Biochemist: How does a binder grip a surface where small nonpolar side chains lie among charged ones? That is the problem at this mostly helical site on an AAA family ATPase from Micrococcales.

The target sequence is: MQKERERTHRPWLCVLAGRSGMGKTTLAKQLAQATGACYLRVDAVETALYRVQEHVGTAGYVVVHEVAASNLLLGMNVIADAVNAVPEARAAWRETAHRCGAQLTVLETVLLDGDEHRRRVESRQADIPGHHVPRWSEVQVDGWVPWNEDRDGARVVVDTTVAESALRDARGALPAP

The starting minibinder, of 63 residues, is: SEWIEEAAERALDWLEENRIDYRDIGFDSEDEVREALEKYFEEVGNPDIPPPLVLFSIRQMKR

Here is the predicted structure of the unmutated complex.
């Protein structure tokens, strides 16, 4: 029936990180479609929570971590789509992957052309009803802490300038089938 | 209460174990972090949230 190798395959957790407008969500959705992985988006959970309560804080991350863990423990692959702007948010994913026995891959999306980054932020429309899409001024003060691998762990930097290339690079960073 | 103090101490221990300085999470001293943690646990009342998410929450509350 199934080969012995297939029974020992570990699930993977792919965590996206990146400032608004860096192509993170587009890449995450394309990656989910290409791999069949469970796609979880913190913005979607937070947007839903704001409809029923005034204060959300980090509840979106808490919910997504729990749902991610449930799927990983069932052996299902997970893609987690979030900004992950600060060290403790990044560390939480390392802890979740470790507890669930999952192979962690972190993809930091970047867009090196600052003019293109601004254009993407300024031209974007919400794809989630009621979701606040940050203005350029809000992105400039978003509290992003630069990545430091000694503190935050390893990540693969993915340039999202060309979507086809970004998807190919992201797929190549995932554990082999 | 005692569980709040224990939960706060676990989060502070977690920072040390993971080599994250209180300044890296936006605080000026360990005492400031402890105070924020105790306030967090008093308001939320849930000890089961993993330390990094608790620390993430108190950073957001500081703003």
């Amino acid at each position: 029936m199934q080969k012995e190798r297939e029974r020992t395959h570990r699930p993977w957790l792919c965590v996206l990180a990146g400032r608004s407008g860096m192509g993170k969500t587009t890449l995450a959705k394309q990656l989910a479609q290409a791999t069949g992985a469970c796609y979880l988006r913190v913005d979607a959970v937070e947007t839903a929570l704001y409809r029923v309560q005034e204060h959300v804080g980090t509840a979106g991350y808490v919910v997504v971590h729990e749902v991610a863990a449930s799927n990983l423990l069932l052996g299902m692959n997970v893609i987690a789509d979030a900004v992950n702007a600060v060290p403790e948010a990044r560390a939480a994913w390392r802890e979740t992957a470790h507890r669930c026995g999952a192979q962690l891959t972190v993809l930091e999306t970047v867009l090196l052309d600052g003019d293109e980054h601004r254009r993407r932020v300024e031209s974007r429309q919400a794809d989630i009803p009621g979701h606040h899409v940050p203005r350029w001024s809000e992105v400039q003060v978003d509290g992003w802490v630069p990545w430091n691998e000694d503190r935050d762990g390893a990540r693969v930097v993915v340039d999202t300038t060309v979507a086809e290339s970004a998807l190919r690079d992201a797929r190549g960073a995932l554990p082999a089938p | 209460s005692e569980w709040i103090e224990e939960a706060a101490e676990r989060a502070l221990d977690w920072l040390e174990e993971n080599r994250i300085d209180y300044r890296d999470i936006g605080f000026d001293s360990e005492d400031e972090v402890r105070e924020a943690l105790e306030k967090y646990f008093e308001e939320v009342g849930n000890p089961d949230i993993p330390p990094p998410l608790v620390l993430f929450s108190i950073r957001q509350m500081k703003r």

Structural biologist: It has to cover nonpolar surface while leaving the charges water or a partner. The starting design mainly uses its third helix. All structures and binding effects here are predictions, and experiments might show something different.

Biochemist: What happens with I25H and L53Y in the binder?

Structural biologist: The pair is predicted to be severely damaging. Originally, loop residue I25 rests against target E88, and L53 in the third helix meets target V62, H65 and A92. Both become more polar rings, and the variant has no reliable placement, so I cannot assign blame.

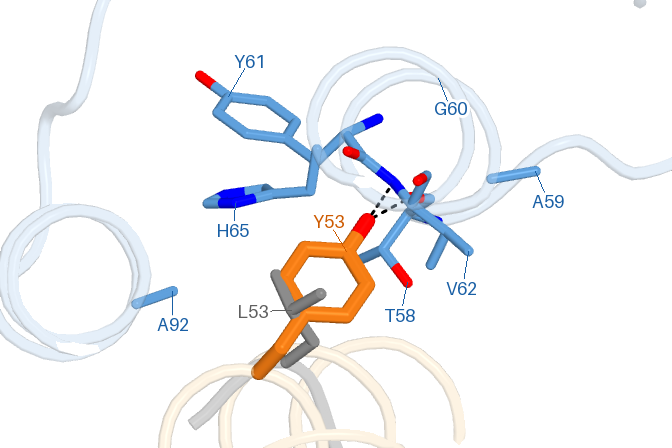
L53Y near target V62, H65 and A92, with the old side chain gray, the new one orange and target residues blue. Throughout, dashed lines are the polar contacts of just the one model drawn; the description keeps to bonds found in a majority of the models.

Biochemist: What about L53F with F56P?

Structural biologist: That is predicted to be damaging. In the third helix, F56 originally covers target T58, Y61, V86, E88 and A89. The binder now sits differently: P56 only grazes target T58, while F53 contacts target V141 and forms a backbone hydrogen bond with it. Proline may distort the helix, though this variant cannot separate the changes.

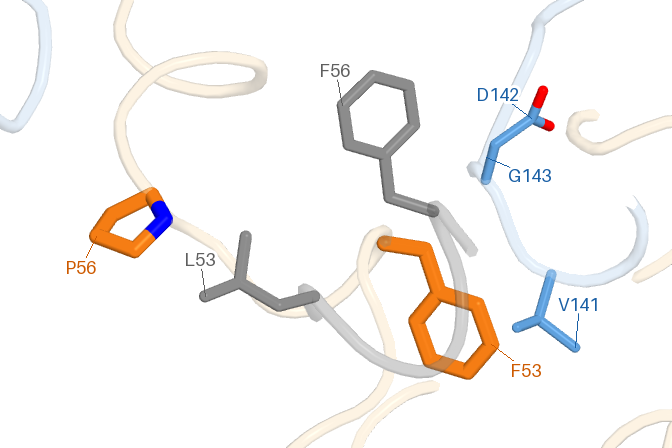
L53F and F56P near target V141, D142 and G143, with the old binder overlaid on the new pose.

Biochemist: And L55R, in the same helix?

Structural biologist: It is predicted to be very damaging. L55 lies against target E88, so arginine might seem a natural partner, yet no convincing complex emerges. Leucine may suit the nonpolar stem of that glutamate better.

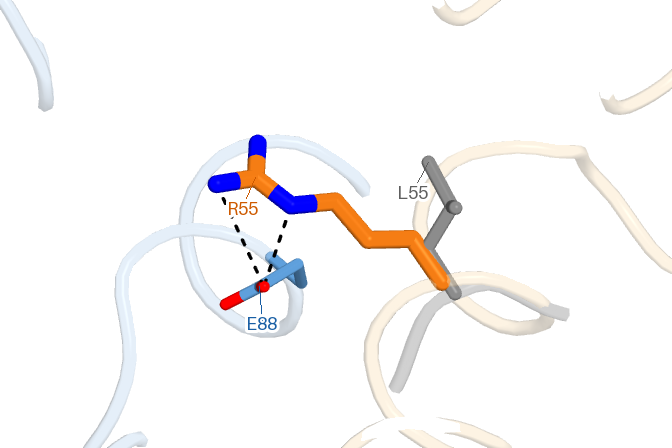
L55R beside target E88.

Biochemist: How does I25H fare alongside F56V?

Structural biologist: The prediction is strongly damaging, with no dependable binding arrangement. Valine probably cannot span the target patch from T58 to A89 as phenylalanine does, but histidine at the loop's contact with target E88 could also be responsible.

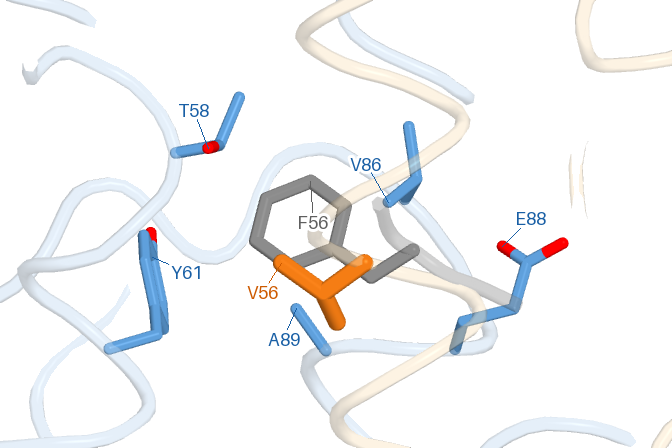
F56V among target T58, Y61, V86, E88 and A89.

Biochemist: What does R59K do?

Structural biologist: It is predicted to be highly damaging. R59, in the third helix, leans on target V86 and makes a salt bridge with target E88. Lysine keeps the charge but leaves the binder's placement uncertain, suggesting that arginine's reach or flat guanidinium group matters.

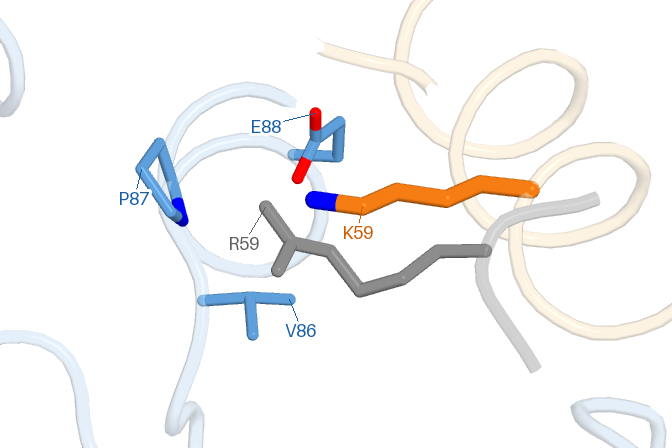
R59K near target V86, P87 and E88.

Biochemist: And an aromatic ring there, R59Y?

Structural biologist: Tyrosine, too, is predicted to be severely damaging, and gives no trustworthy pose. A ring could in principle cover target V86, but it has no positive charge for target E88.

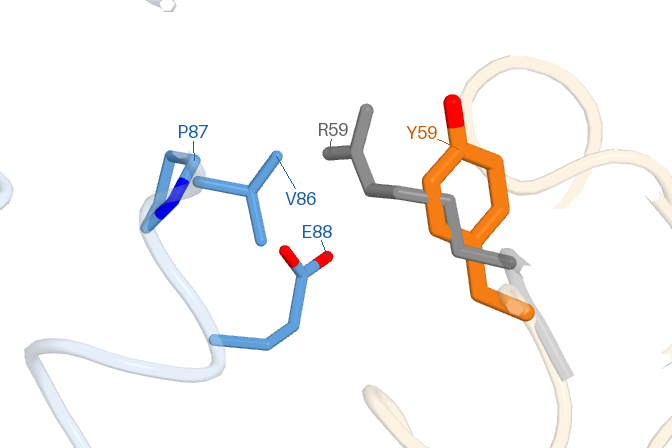
R59Y near target V86, P87 and E88.

Biochemist: What about P52R?

Structural biologist: This variant is predicted to be very damaging. P52 sits early in the third helix, against target E88, A92 and E95. Despite the nearby acids, arginine yields no settled complex, perhaps because it is too bulky.

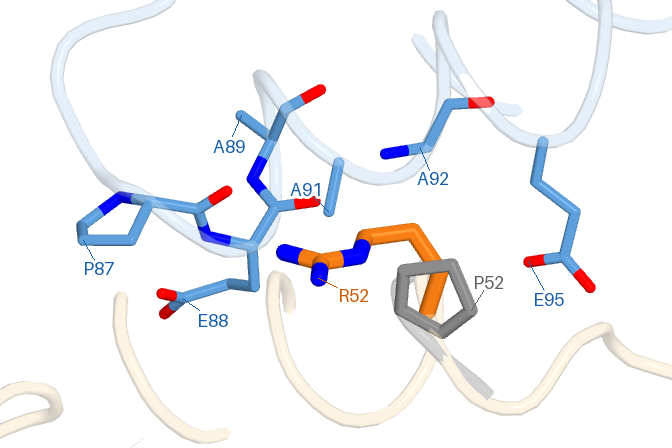
P52R overlaid on the earlier pose, near target E88, A92 and E95.

Biochemist: And P52Q?

Structural biologist: Glutamine is predicted to be damaging, though less so. It touches target A91 and A92 but gives up proline's contacts with both glutamates. Binder S57 gains packing against target T58, while binder F56 loses target E88. Compact proline seems to fit better.

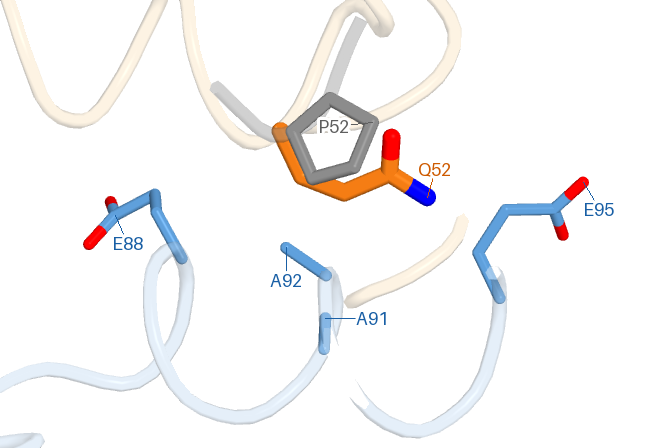
P52Q beside target E88, A91, A92 and E95.

Biochemist: How does L55K compare with the best design so far?

Structural biologist: It is predicted to be strongly damaging, with no clear docking position. As with arginine, a positive charge apparently cannot substitute for leucine's nonpolar contact with target E88.

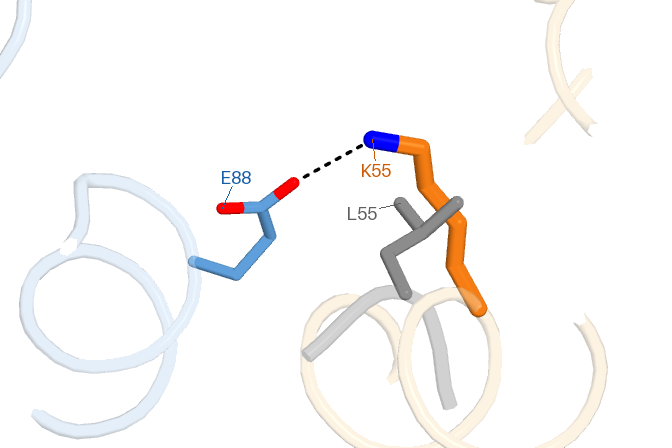
L55K beside target E88.

Biochemist: Suppose P52R comes with F56L?

Structural biologist: Together they are predicted to be severely damaging. The original residues reach from target T58 across to E95, and the replacements cannot be placed reliably. P52R does similar harm alone, so this says little about leucine.

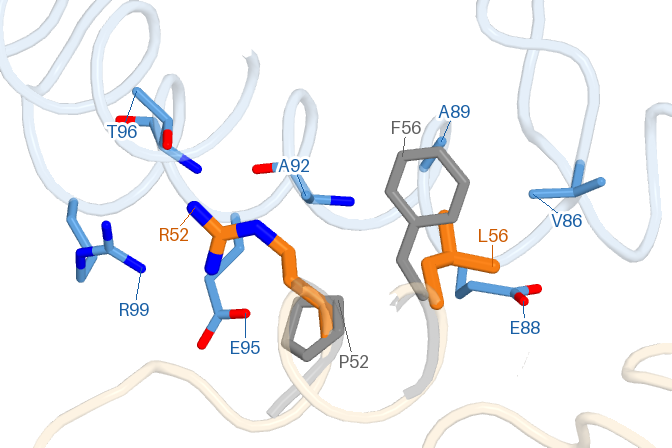
P52R and F56L overlaid on the earlier pose, near target V86, E88, A92 and E95.

Biochemist: And P50D with P52W?

Structural biologist: The prediction is again very damaging, without a credible pose. Loop residue P50 originally brushes target E95, which aspartate might repel. Tryptophan might crowd target A92, but neither effect is isolated.

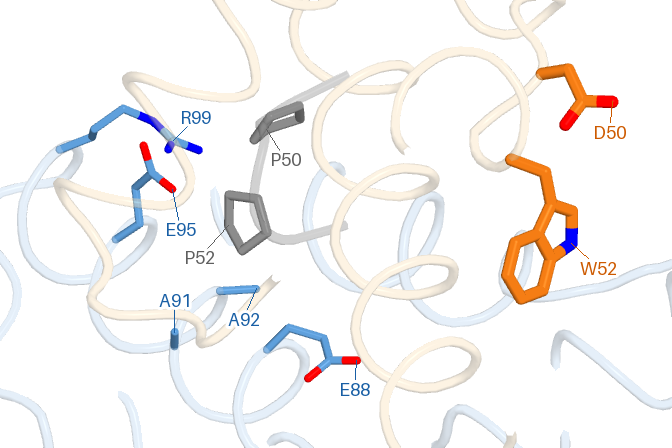
P50D and P52W overlaid on the earlier pose, near target A92, E95 and R99.

Biochemist: What does L53F do alone?

Structural biologist: It is predicted to be advantageous, and becomes the best design so far. Phenylalanine keeps target V62, H65 and A92 and adds Y61, plausibly filling that patch more fully. Binder N18 gains contact with target A91, and binder I20 and D24 with target R151. Meanwhile, binder P52 loses target E95, and binder F56 loses target E88 and A89. This points to F56P as the trouble in the earlier pairing.

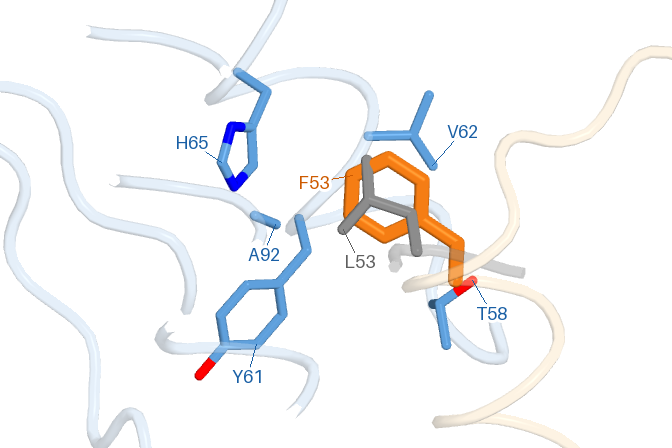
L53F among target Y61, V62, H65 and A92.

Biochemist: With F53 carried forward, what about R19N?

Structural biologist: It is predicted to be tolerated, with essentially no difference, so R19 stays. That loop arginine skims target D150 and R151, whereas asparagine hydrogen bonds to the D150 backbone. The bond may merely replace one with water.

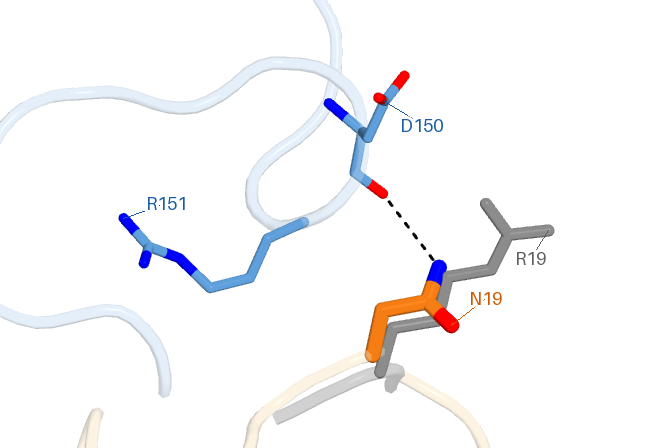
R19N beside target D150 and R151.

Biochemist: And L55R on this background?

Structural biologist: Once more it is predicted to be highly damaging. Replacing the leucine against target E88 leaves no reliable complex, so the preference appears to hold with F53 present.

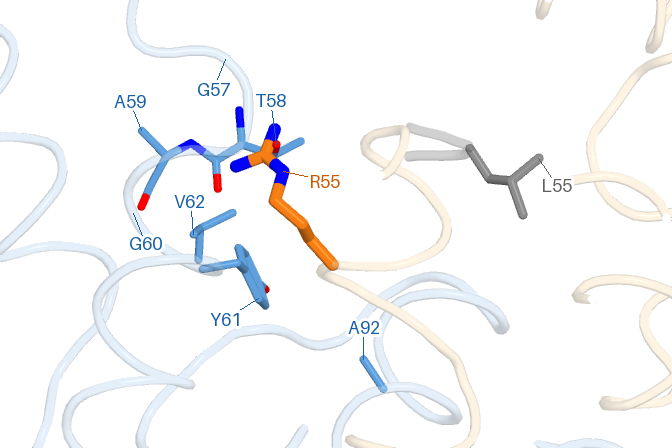
L55R overlaid on the earlier pose, with target T58, Y61, V62 and A92.

Biochemist: What happens with I20E and D24N?

Structural biologist: These loop changes are predicted to be severely damaging. I20 ordinarily nestles against target P87 and R151, while D24 forms a salt bridge with that arginine. One change puts charge into a nonpolar contact and the other neutralizes the bridge's acid. Either could explain why no firm pose remains.

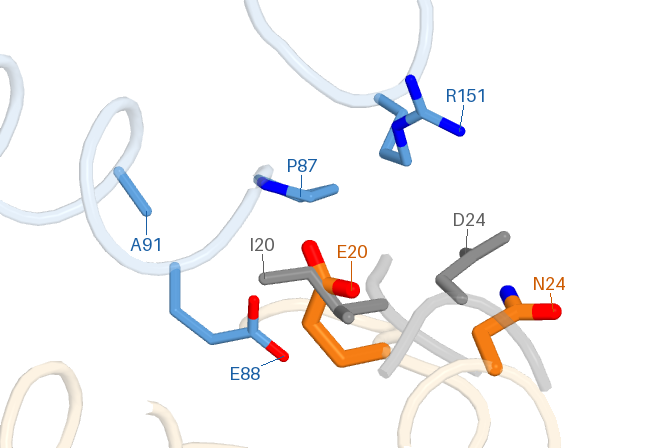
I20E and D24N near target P87, E88, A91 and R151.

Biochemist: And D21S with I25L, in that loop?

Structural biologist: The combination is predicted to be advantageous, and both join the best design so far. Binder position 21 has no persistent target contact before or after, and position 25 only grazes target E88 either way. The contacts do not explain the gain, and neither change can take sole credit.

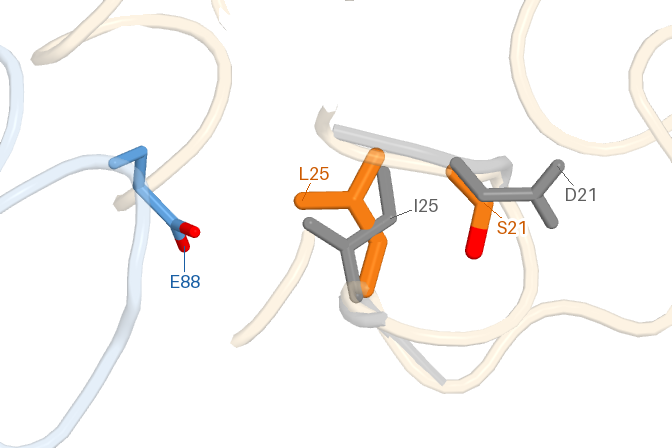
D21S and I25L, with target E88.

Biochemist: What about F56M?

Structural biologist: Methionine is predicted to be advantageous and is carried forward. At this stage F56 touches target T58, Y61 and V86. M56 keeps the first two and trades V86 for target E88 and A89. Its flexible nonpolar chain may follow the surface better than a rigid ring.

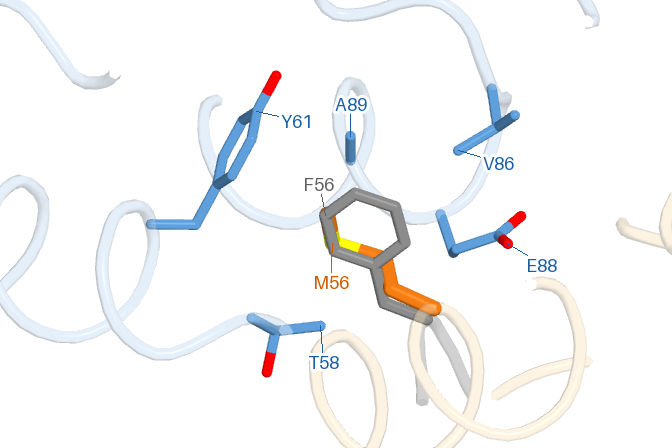
F56M among target T58, Y61, V86, E88 and A89.

Biochemist: How does R59Y fare in this setting?

Structural biologist: It is still predicted to be very damaging. Tyrosine retains contact with target V86 and hydrogen bonds to the backbone of target G143, but the salt bridge to target E88 is gone. The new bond apparently cannot compensate.

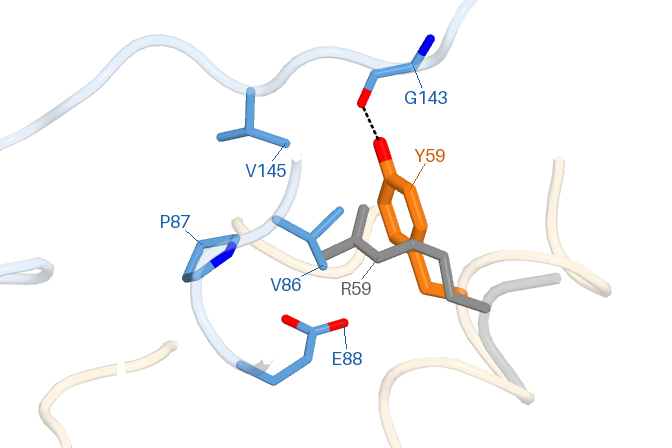
R59Y near target V86, E88 and G143.

Biochemist: And R59M?

Structural biologist: That is predicted to be damaging, though less than tyrosine. Methionine also keeps target V86 and lacks the bridge, while binder P52 gains contact with target E88. It may mimic arginine's stem, but the variants here suggest that both shape and charge count.

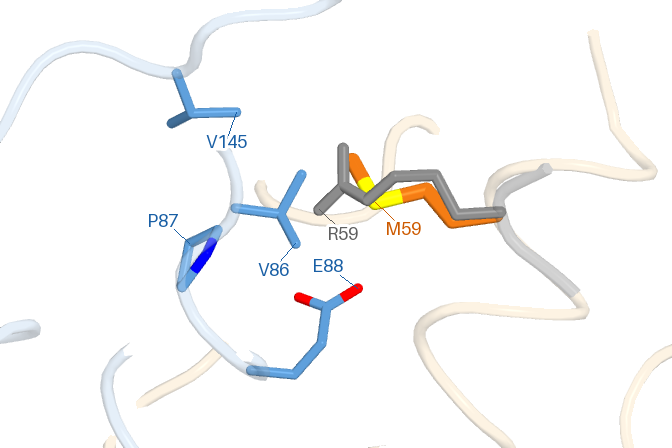
R59M near target V86, P87, E88 and V145.

Biochemist: Which design comes out best overall?

Structural biologist: The one carrying D21S, I25L, L53F and F56M, which is predicted to bind far better than the start, with a confidently modelled interface.

Its sequence is: SEWIEEAAERALDWLEENRISYRDLGFDSEDEVREALEKYFEEVGNPDIPPPFVLMSIRQMKR

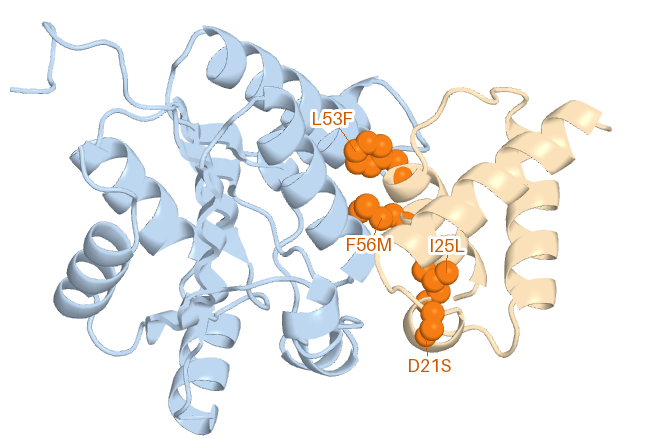
The final complex, with the target pale blue, the binder pale orange and side chains that differ from the start as orange spheres.

Biochemist: So what does this target want from a binder?

Structural biologist: The predictions favor a largely nonpolar face on the third helix: compact proline at 52 against target A92, phenylalanine at 53 against target Y61, V62 and H65, leucine at 55 against target E88, and flexible methionine at 56 across target T58, Y61, E88 and A89. At 59 they favor arginine, which both covers target V86 and pairs with E88.

From the first helix, binder W14 and N18 meet target A91, and W14 hydrogen bonds to target E95. In the loop, nonpolar I20 and acidic D24 are favored together beside target R151, and S21 and L25 are likewise supported only as a pair.

The predictions argue against long side chains at binder position 52, positive charge at 55, probably proline at 56, and replacing arginine at 59, even with lysine. A nearby acid on the target is not reason enough to give up a nonpolar contact for a positive charge.